User: The target is a CheW-like domain-containing protein from Solirubrobacterales.

Target sequence: MHDSGRPPDWLDAPAAAVLRDLQGAQPIAELAVVAYRAVDLNGLHLAIAELSEPLPPLEDDLDPETPTEYGGGNWVPRTMTGPRLLVLTADILQEDLAETDAAWAQSRPPCPWHPHPARAAVRDGEAWWVCERDDVPLYRIGRGEVPTRPGPPLSWNTPRRSRRAEKRQYGRERHR

Starting nanobody, numbered sequentially: EVQLVESGGGLVQAGGSLRLSCVASGIDISSRTMAWYRQPPGNERDWVATIAGEDTAYADSVKGRFTVSRDNAKNTLYLQMNSLEPEDTATYYCWDFWNNIWGQGTLVTVSS

Predicted structure:
């Protein structure tokens, strides 16, 4: 029906959970996750958009059994499930949100010890937000555990001037 | 006032076991990410284990030997340490992620 819309059921819950984590206790009004179809892709692109009204669900005919390799980019293979699906969704949406005016130069979600955002990763079979610097699991993705307070200044060797760097490695490929 | 108090440290021979406790007051730990860290003598603090809900994660150096758990009725976090090695010698701290609060630590010494 449409080439873009609200994520379909298999992706809607993960996307909503990630967006909630990224907004934390200070939500950015009218943000939503949009899913896009692409020709010959057994997966969906994801982006964050500011919407004044809800989108209809994106209808798709993607087959979860079709072997699909992920080589990077702002899309999620239909075959991806579980914690890896959450982590990939988190990576894509975190990068996209960081490029918006409303979230510019903000650490979302924050690391409690360092002035940079936590990074999504799979650890011991689960999806976690981890300390980017130390690779330490901090809290689970999608469980309402994102802190609303900045961490203390580290008393031992954390650079005080660290902040979320502008991550532009794949920014200009958002539309694919 | 939020407080975390560790206990259960001591001297143990290599191959032995200890269980550390961290009693929390002023917060309910059942809904929070909690962690154990350790600081070997003369070194920086190292992450040991994290627990959130029923999910756990461990540093590679302790995986299979240490188990983090909690007793929500006692508001207490535990670290069961088995097959201890001299390299496990450290002051062990519990940590409340949500409030960014540390305990005072409990010393574990593993002798050869």
């Amino acid at each position: 029906m449409h080439d873009s819309g609200r994520p379909p059921d298999w992706l809607d819950a993960p996307a909503a959970a990630v967006l909630r984590d990224l907004q934390g206790a200070q939500p950015i009004a009218e943000l939503a996750v949009v899913a896009y179809r692409a020709v010959d892709l057994n997966g969906l692109h994801l982006a964050i958009a500011e919407l004044s009204e809800p989108l209809p669900p994106l209808e798709d005919d993607l087959d979860p059994e079709t072997p699909t390799e992920y080589g990077g980019g702002n899309w999620v293979p239909r075959t991806m499930t579980g914690p890896r699906l959450l982590v990939l969704t988190a990576d894509i949406l975190q990068e996209d949100l960081a490029e918006t005016d409303a979230a510019w130069a903000q650490s979302r979600p924050p690391c409690p010890w360092h002035p940079h955002p936590a990074r999504a990763a799979v650890r011991d079979g689960e999806a976690w937000w981890v300390c980017e610097r130390d690779d330490v699991p901090l809290y689970r993705i999608g469980r309402g555990e994102v802190p609303t307070r900045p961490g203390p200044p580290l008393s031992w060797n954390t650079p005080r001037r660290s902040r979320r760097a502008e991550k532009r490695q794949y920014g200009r490929e958002r539309h694919r | 006032e939020v407080q975390l108090v560790e206990s259960g440290g001591g001297l143990v021979q290599a191959g032995g076991s200890l269980r550390l406790s961290c009693v929390a007051s002023g917060i309910d730990i059942s809904s929070r990410t909690m962690a154990w860290y350790r600081q070997p003598p003369g070194n920086e603090r190292d992450w040991v284990a994290t627990i959130a809900g029923e999910d756990t994660a461990y540093a590679d150096s302790v995986k299979g030997r240490f188990t983090v758990s909690r007793d929500n009725a006692k508001n207490t976090l535990y670290l069961q340490m088995n097959s201890l090695e001299p390299e496990d010698t450290a002051t062990y701290y519990c940590w409340d992620f949500w409030n960014n609060i540390w305990g005072q630590g409990t010393l574990v010494t593993v002798s050869s």

No binder here has been made or tested; all structures and binding effects are predictions.

What is the expected binding outcome of D55N relative to the start?

Expert: Likely impaired. In the binder's CDR2, Asp55 forms a salt bridge with target Arg140, despite lying near the target's negative Glu126. Asparagine removes the charge, and the variant has no reliable pose, suggesting that the attraction outweighs the repulsion.

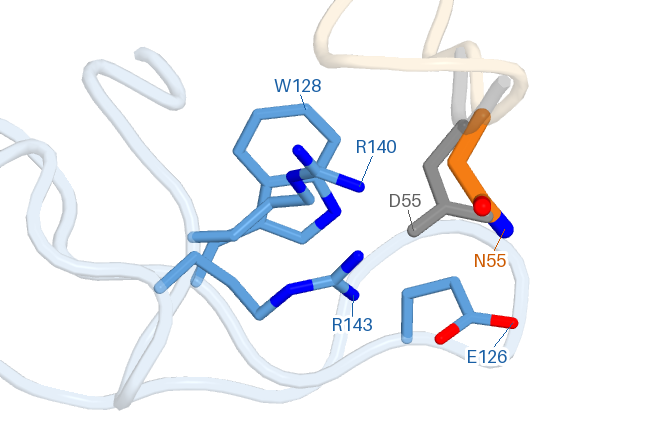
D55N overlaid on the earlier pose, with the old side chain gray, the new one orange, and target residues, including Glu126 and Arg140, blue. These views use one predicted model apiece and draw its polar contacts as dashes; the discussion ignores those that don't recur across predictions.

User: Would T33Y/F97W/W98N tighten or loosen the grip on the target?

Expert: Loosen it, the predictions say. Binder Thr33 hydrogen-bonds to the target's Leu138 backbone, while in CDR3, Phe97 meets target Pro112, Leu138, Tyr139 and Pro147, and Trp98 meets target Glu145. Larger rings may crowd the site, but the variant's placement is uncertain and no substitution is isolated.

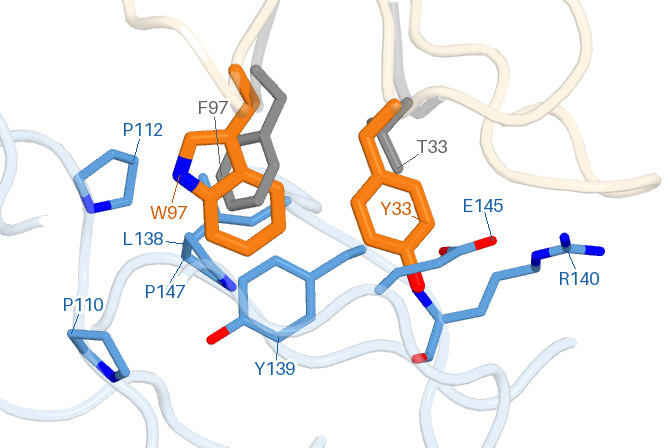
F97W and T33Y on the earlier pose, near target Pro112, Leu138 and Tyr139.

User: Any binding benefit from T50N?

Expert: None; it is a predicted liability. Binder Thr50 rests against target Trp128 and hydrogen-bonds to the backbone of target Pro137. Asparagine gives no dependable pose, perhaps because it cannot match threonine's compact pairing of methyl and hydroxyl.

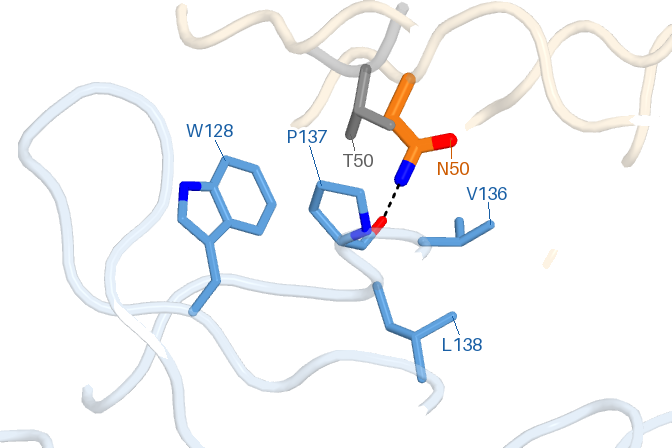
T50N beside target Trp128 and Pro137.

User: How is D55E expected to compare with the current lead?

Expert: Likely impaired. Glutamate keeps the charge, yet the binder no longer docks convincingly. The bridge to target Arg140 may depend on aspartate's shorter reach too.

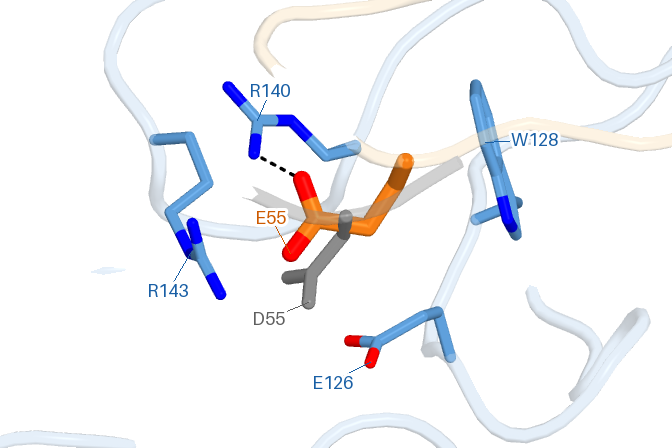
D55E beside target Glu126 and Arg140.

User: Would T50I/G53A/F97W tighten or loosen the grip?

Expert: Loosen it, by prediction. The binder loses the hydroxyl that bonds to target Pro137, adds a methyl near target Arg140 and enlarges the ring against target Leu138. The new contacts are uncertain, and any of these could be responsible.

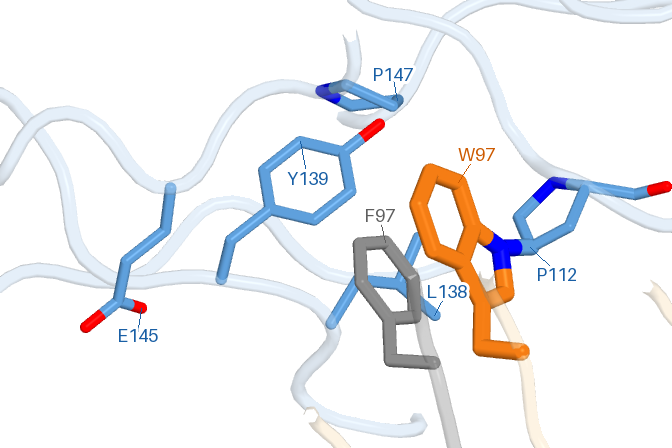
F97W among target Pro112, Leu138 and Tyr139.

User: Does A52M bring any benefit?

Expert: No, it is a computed liability. Binder Ala52 sits against target Trp128 and Arg140, making a backbone hydrogen bond to the latter. Methionine yields no trustworthy pose and may be too long here.

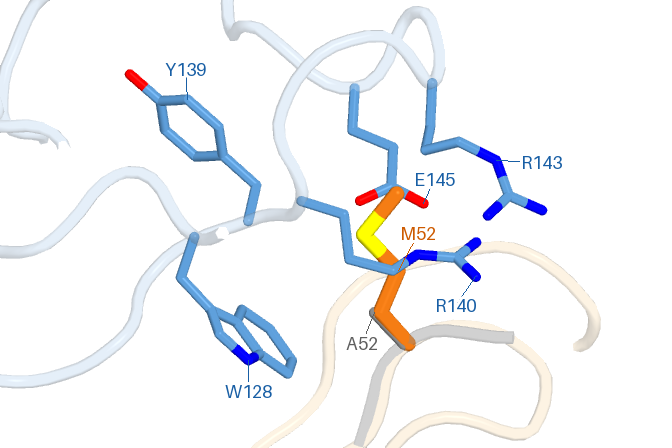
A52M on the earlier pose, near target Trp128 and Arg140.

User: What is the expected outcome of T33S?

Expert: Likely much improved, and it becomes the current lead. In CDR1, serine keeps the hydrogen bond to the target's Leu138 backbone and adds contact with target Tyr139, while binder Trp98 gains target Val146. Shedding a methyl may let the binder settle more closely against this strand.

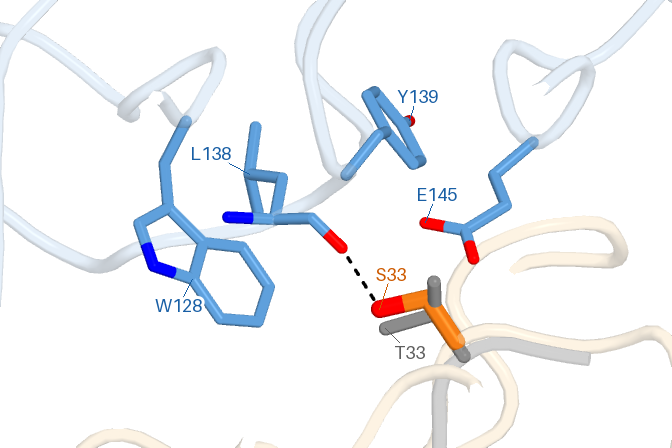
T33S beside target Leu138 and Tyr139.

User: Would G53L/Y58F/F97Q tighten or loosen that lead's grip?

Expert: Loosen it greatly, as modelled, leaving no clear pose. Binder Gly53 only grazes the target, and binder Tyr58 bonds to target Asp124 through its backbone, which phenylalanine could preserve. Bulk at 53, or polar glutamine against target Trp113 and Leu138, seems a likelier cause.

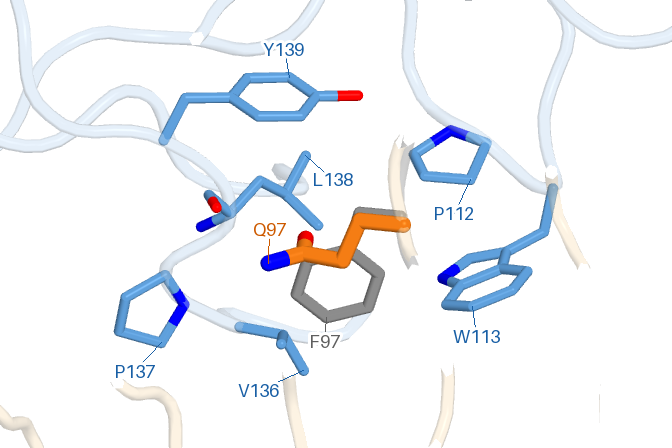
F97Q on the earlier pose, near target Trp113 and Leu138.

User: Any benefit from F97M?

Expert: None; it is a large predicted liability. Methionine keeps target Leu138 but trades target Trp113 for Pro112. The binder shifts, and its Ala52 loses both contact and hydrogen bond with target Arg140. A flexible side chain in CDR3 apparently can unsettle CDR2.

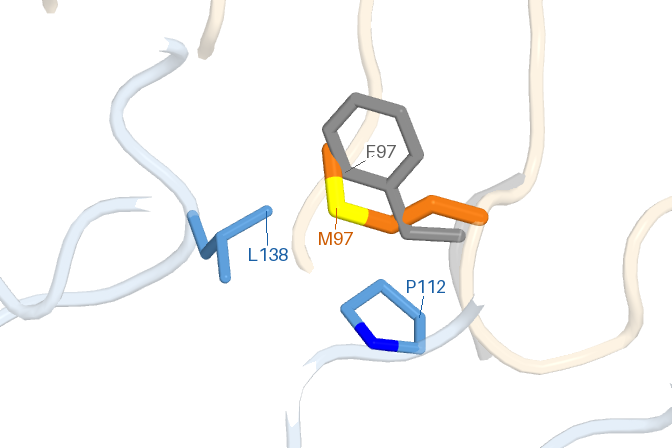
F97M near target Pro112 and Leu138, with the old binder on the new pose.

User: What outcome is expected for A52D/W95I/F97I?

Expert: Likely improved, so all three join T33S in the current lead. In a shifted pose, binder Asp52 forms a salt bridge with target Arg143 and a hydrogen bond to the target's Arg140 backbone. Binder Ile95 gives up contact with target Trp113, but Ile97 keeps target Trp113 and Leu138 and, along with binder Trp98, gains target Tyr139. The new charge pair plausibly helps, though this step cannot apportion credit.

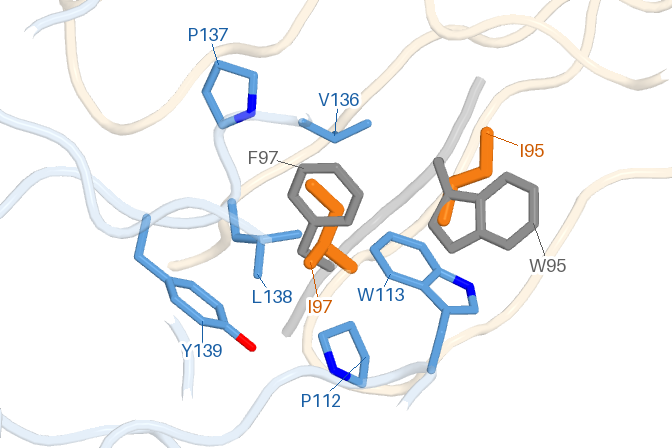
F97I and W95I near target Trp113, Leu138 and Tyr139.

User: Would T50I/Y58M/I97E tighten or loosen the hold?

Expert: Loosen it, according to the predictions. Binder Met58 keeps the backbone bond to target Asp124, but Ile50 loses the bond to target Pro137, and Glu97 loses target Leu138 and Tyr139. The pose moves, breaking binder Asn100's hydrogen bond to target Trp113. Charge probably suits this hydrophobic patch poorly, though its effect is not isolated.

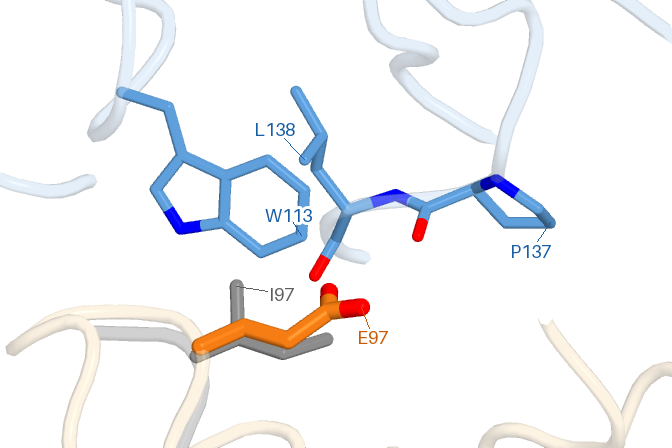
I97E near target Trp113 and Leu138, with the old binder on the new pose.

User: Any binding benefit from G26D/D52Y/A57G?

Expert: None; it is a severe computed liability, with no credible pose. Binder Gly26 has no stable contact to lose. However, Tyr52 removes the charge paired with target Arg143, and Gly57 removes the methyl beside target Asp124, Trp128 and Pro137. Either loss could matter.

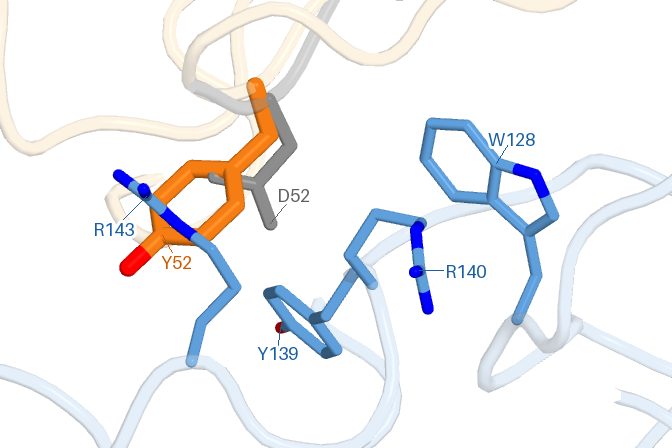
D52Y on the earlier pose, near target Arg140 and Arg143.

User: How is I27L/D55Y/A57G expected to fare against the current lead?

Expert: Likely much impaired. Binder position 27 stays off the interface. Tyr55 lies against target Glu126, Trp128 and Arg140 but cannot form the salt bridge, while Gly57 merely brushes target Asp124 and Trp128. Added aromatic contact seemingly cannot repay those losses.

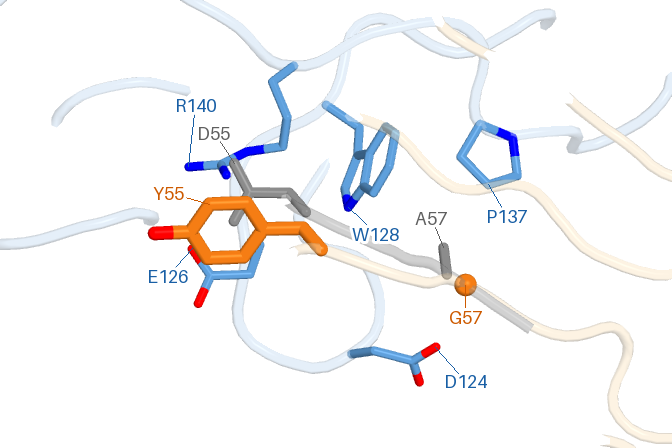
D55Y and A57G near target Glu126, Trp128 and Arg140.

User: Would T50G/D52E/D55E tighten or loosen the grip?

Expert: Loosen it sharply, by prediction, with the new contacts unresolved. Glycine strips away the side chain that engages target Trp128 and Pro137, and both acids facing the target's arginines grow longer. D55E is already unfavorable alone, so it probably contributes.

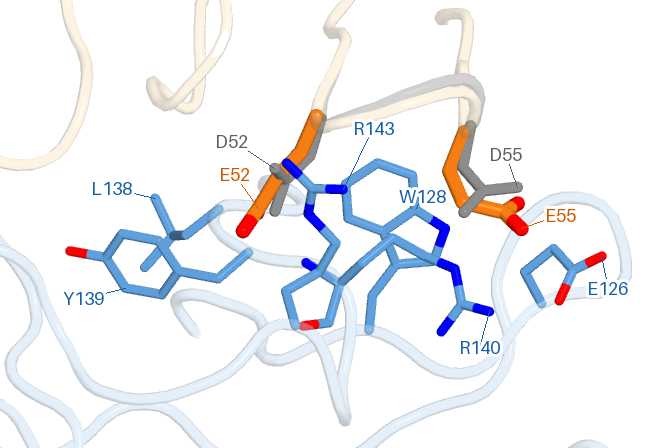
D52E and D55E on the earlier pose, near target Arg140 and Arg143.

User: Any benefit from I97Y?

Expert: No predicted benefit, no harm, so Ile97 stays. Tyrosine adds target Pro112, and a shift brings binder Ile95 and Trp102 against target Trp113. Meanwhile, binder Trp98 loses target Tyr139, and binder Asn100 loses its hydrogen bond. The gains and losses may cancel.

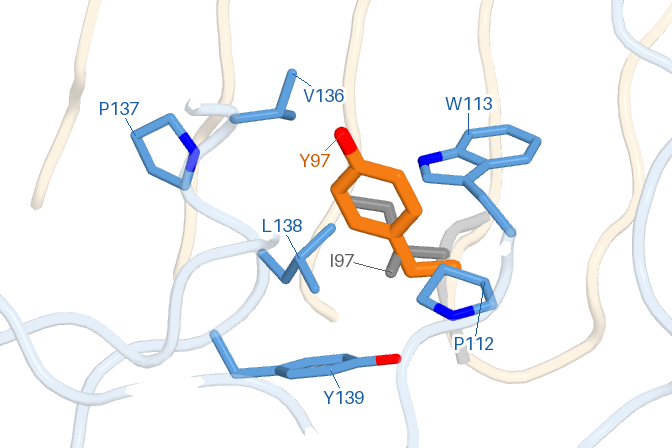
I97Y near target Pro112, Trp113 and Tyr139, with the old binder on the new pose.

User: What is the expected outcome of G53D?

Expert: Likely comparable, so Gly53 stays. The pose shifts and aspartate makes fuller contact with target Arg143, but no salt bridge appears. Binder Asp52 may already satisfy that charge.

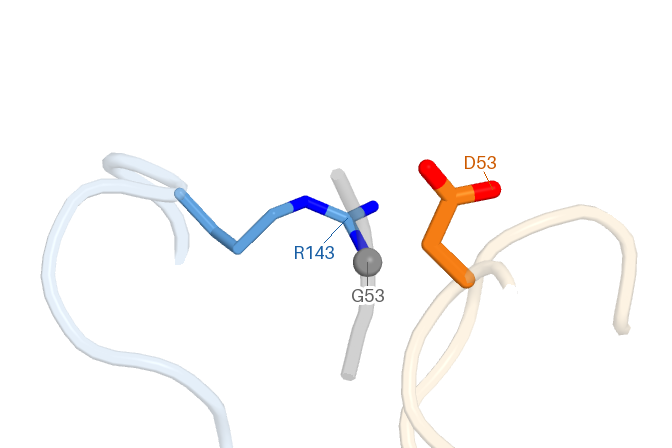
G53D beside target Arg143.

User: Which design comes out best overall?

Expert: The one carrying T33S/A52D/W95I/F97I, which has a confidently modelled interface and is predicted to bind far better than the start.

Final sequence: EVQLVESGGGLVQAGGSLRLSCVASGIDISSRSMAWYRQPPGNERDWVATIDGEDTAYADSVKGRFTVSRDNAKNTLYLQMNSLEPEDTATYYCIDIWNNIWGQGTLVTVSS

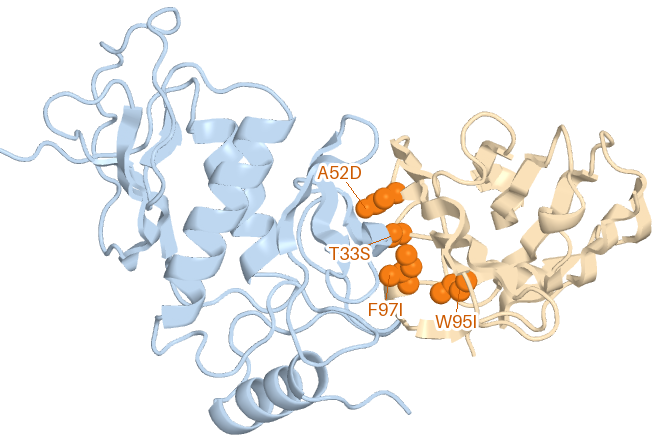
The final complex, with the target pale blue, the binder pale orange and the substituted side chains as orange spheres.

User: What does this target want from a binder?

Expert: The predictions favor small hydroxyl side chains that bond to its strand backbone: binder Ser33 to target Leu138, and binder Thr50 to target Pro137. They also favor short acids at binder positions 52 and 55, paired with target Arg143 and Arg140, and alanine at 57 against target Trp128. At binder position 97, isoleucine or tyrosine covers target Trp113, Leu138 and Tyr139 about equally well.

Around these, the binder's Trp47 meets target Val136 and Pro137, its Tyr58 backbone and Lys63 hold target Asp124, and its Trp98 and Asn100 engage target Tyr139 and Trp113, respectively.

Single substitutions argue against asparagine at 50, asparagine or glutamate at 55, and methionine at 52 or 97. Less directly, combined steps disfavor glycine at 57 and tryptophan, glutamine or glutamate at 97.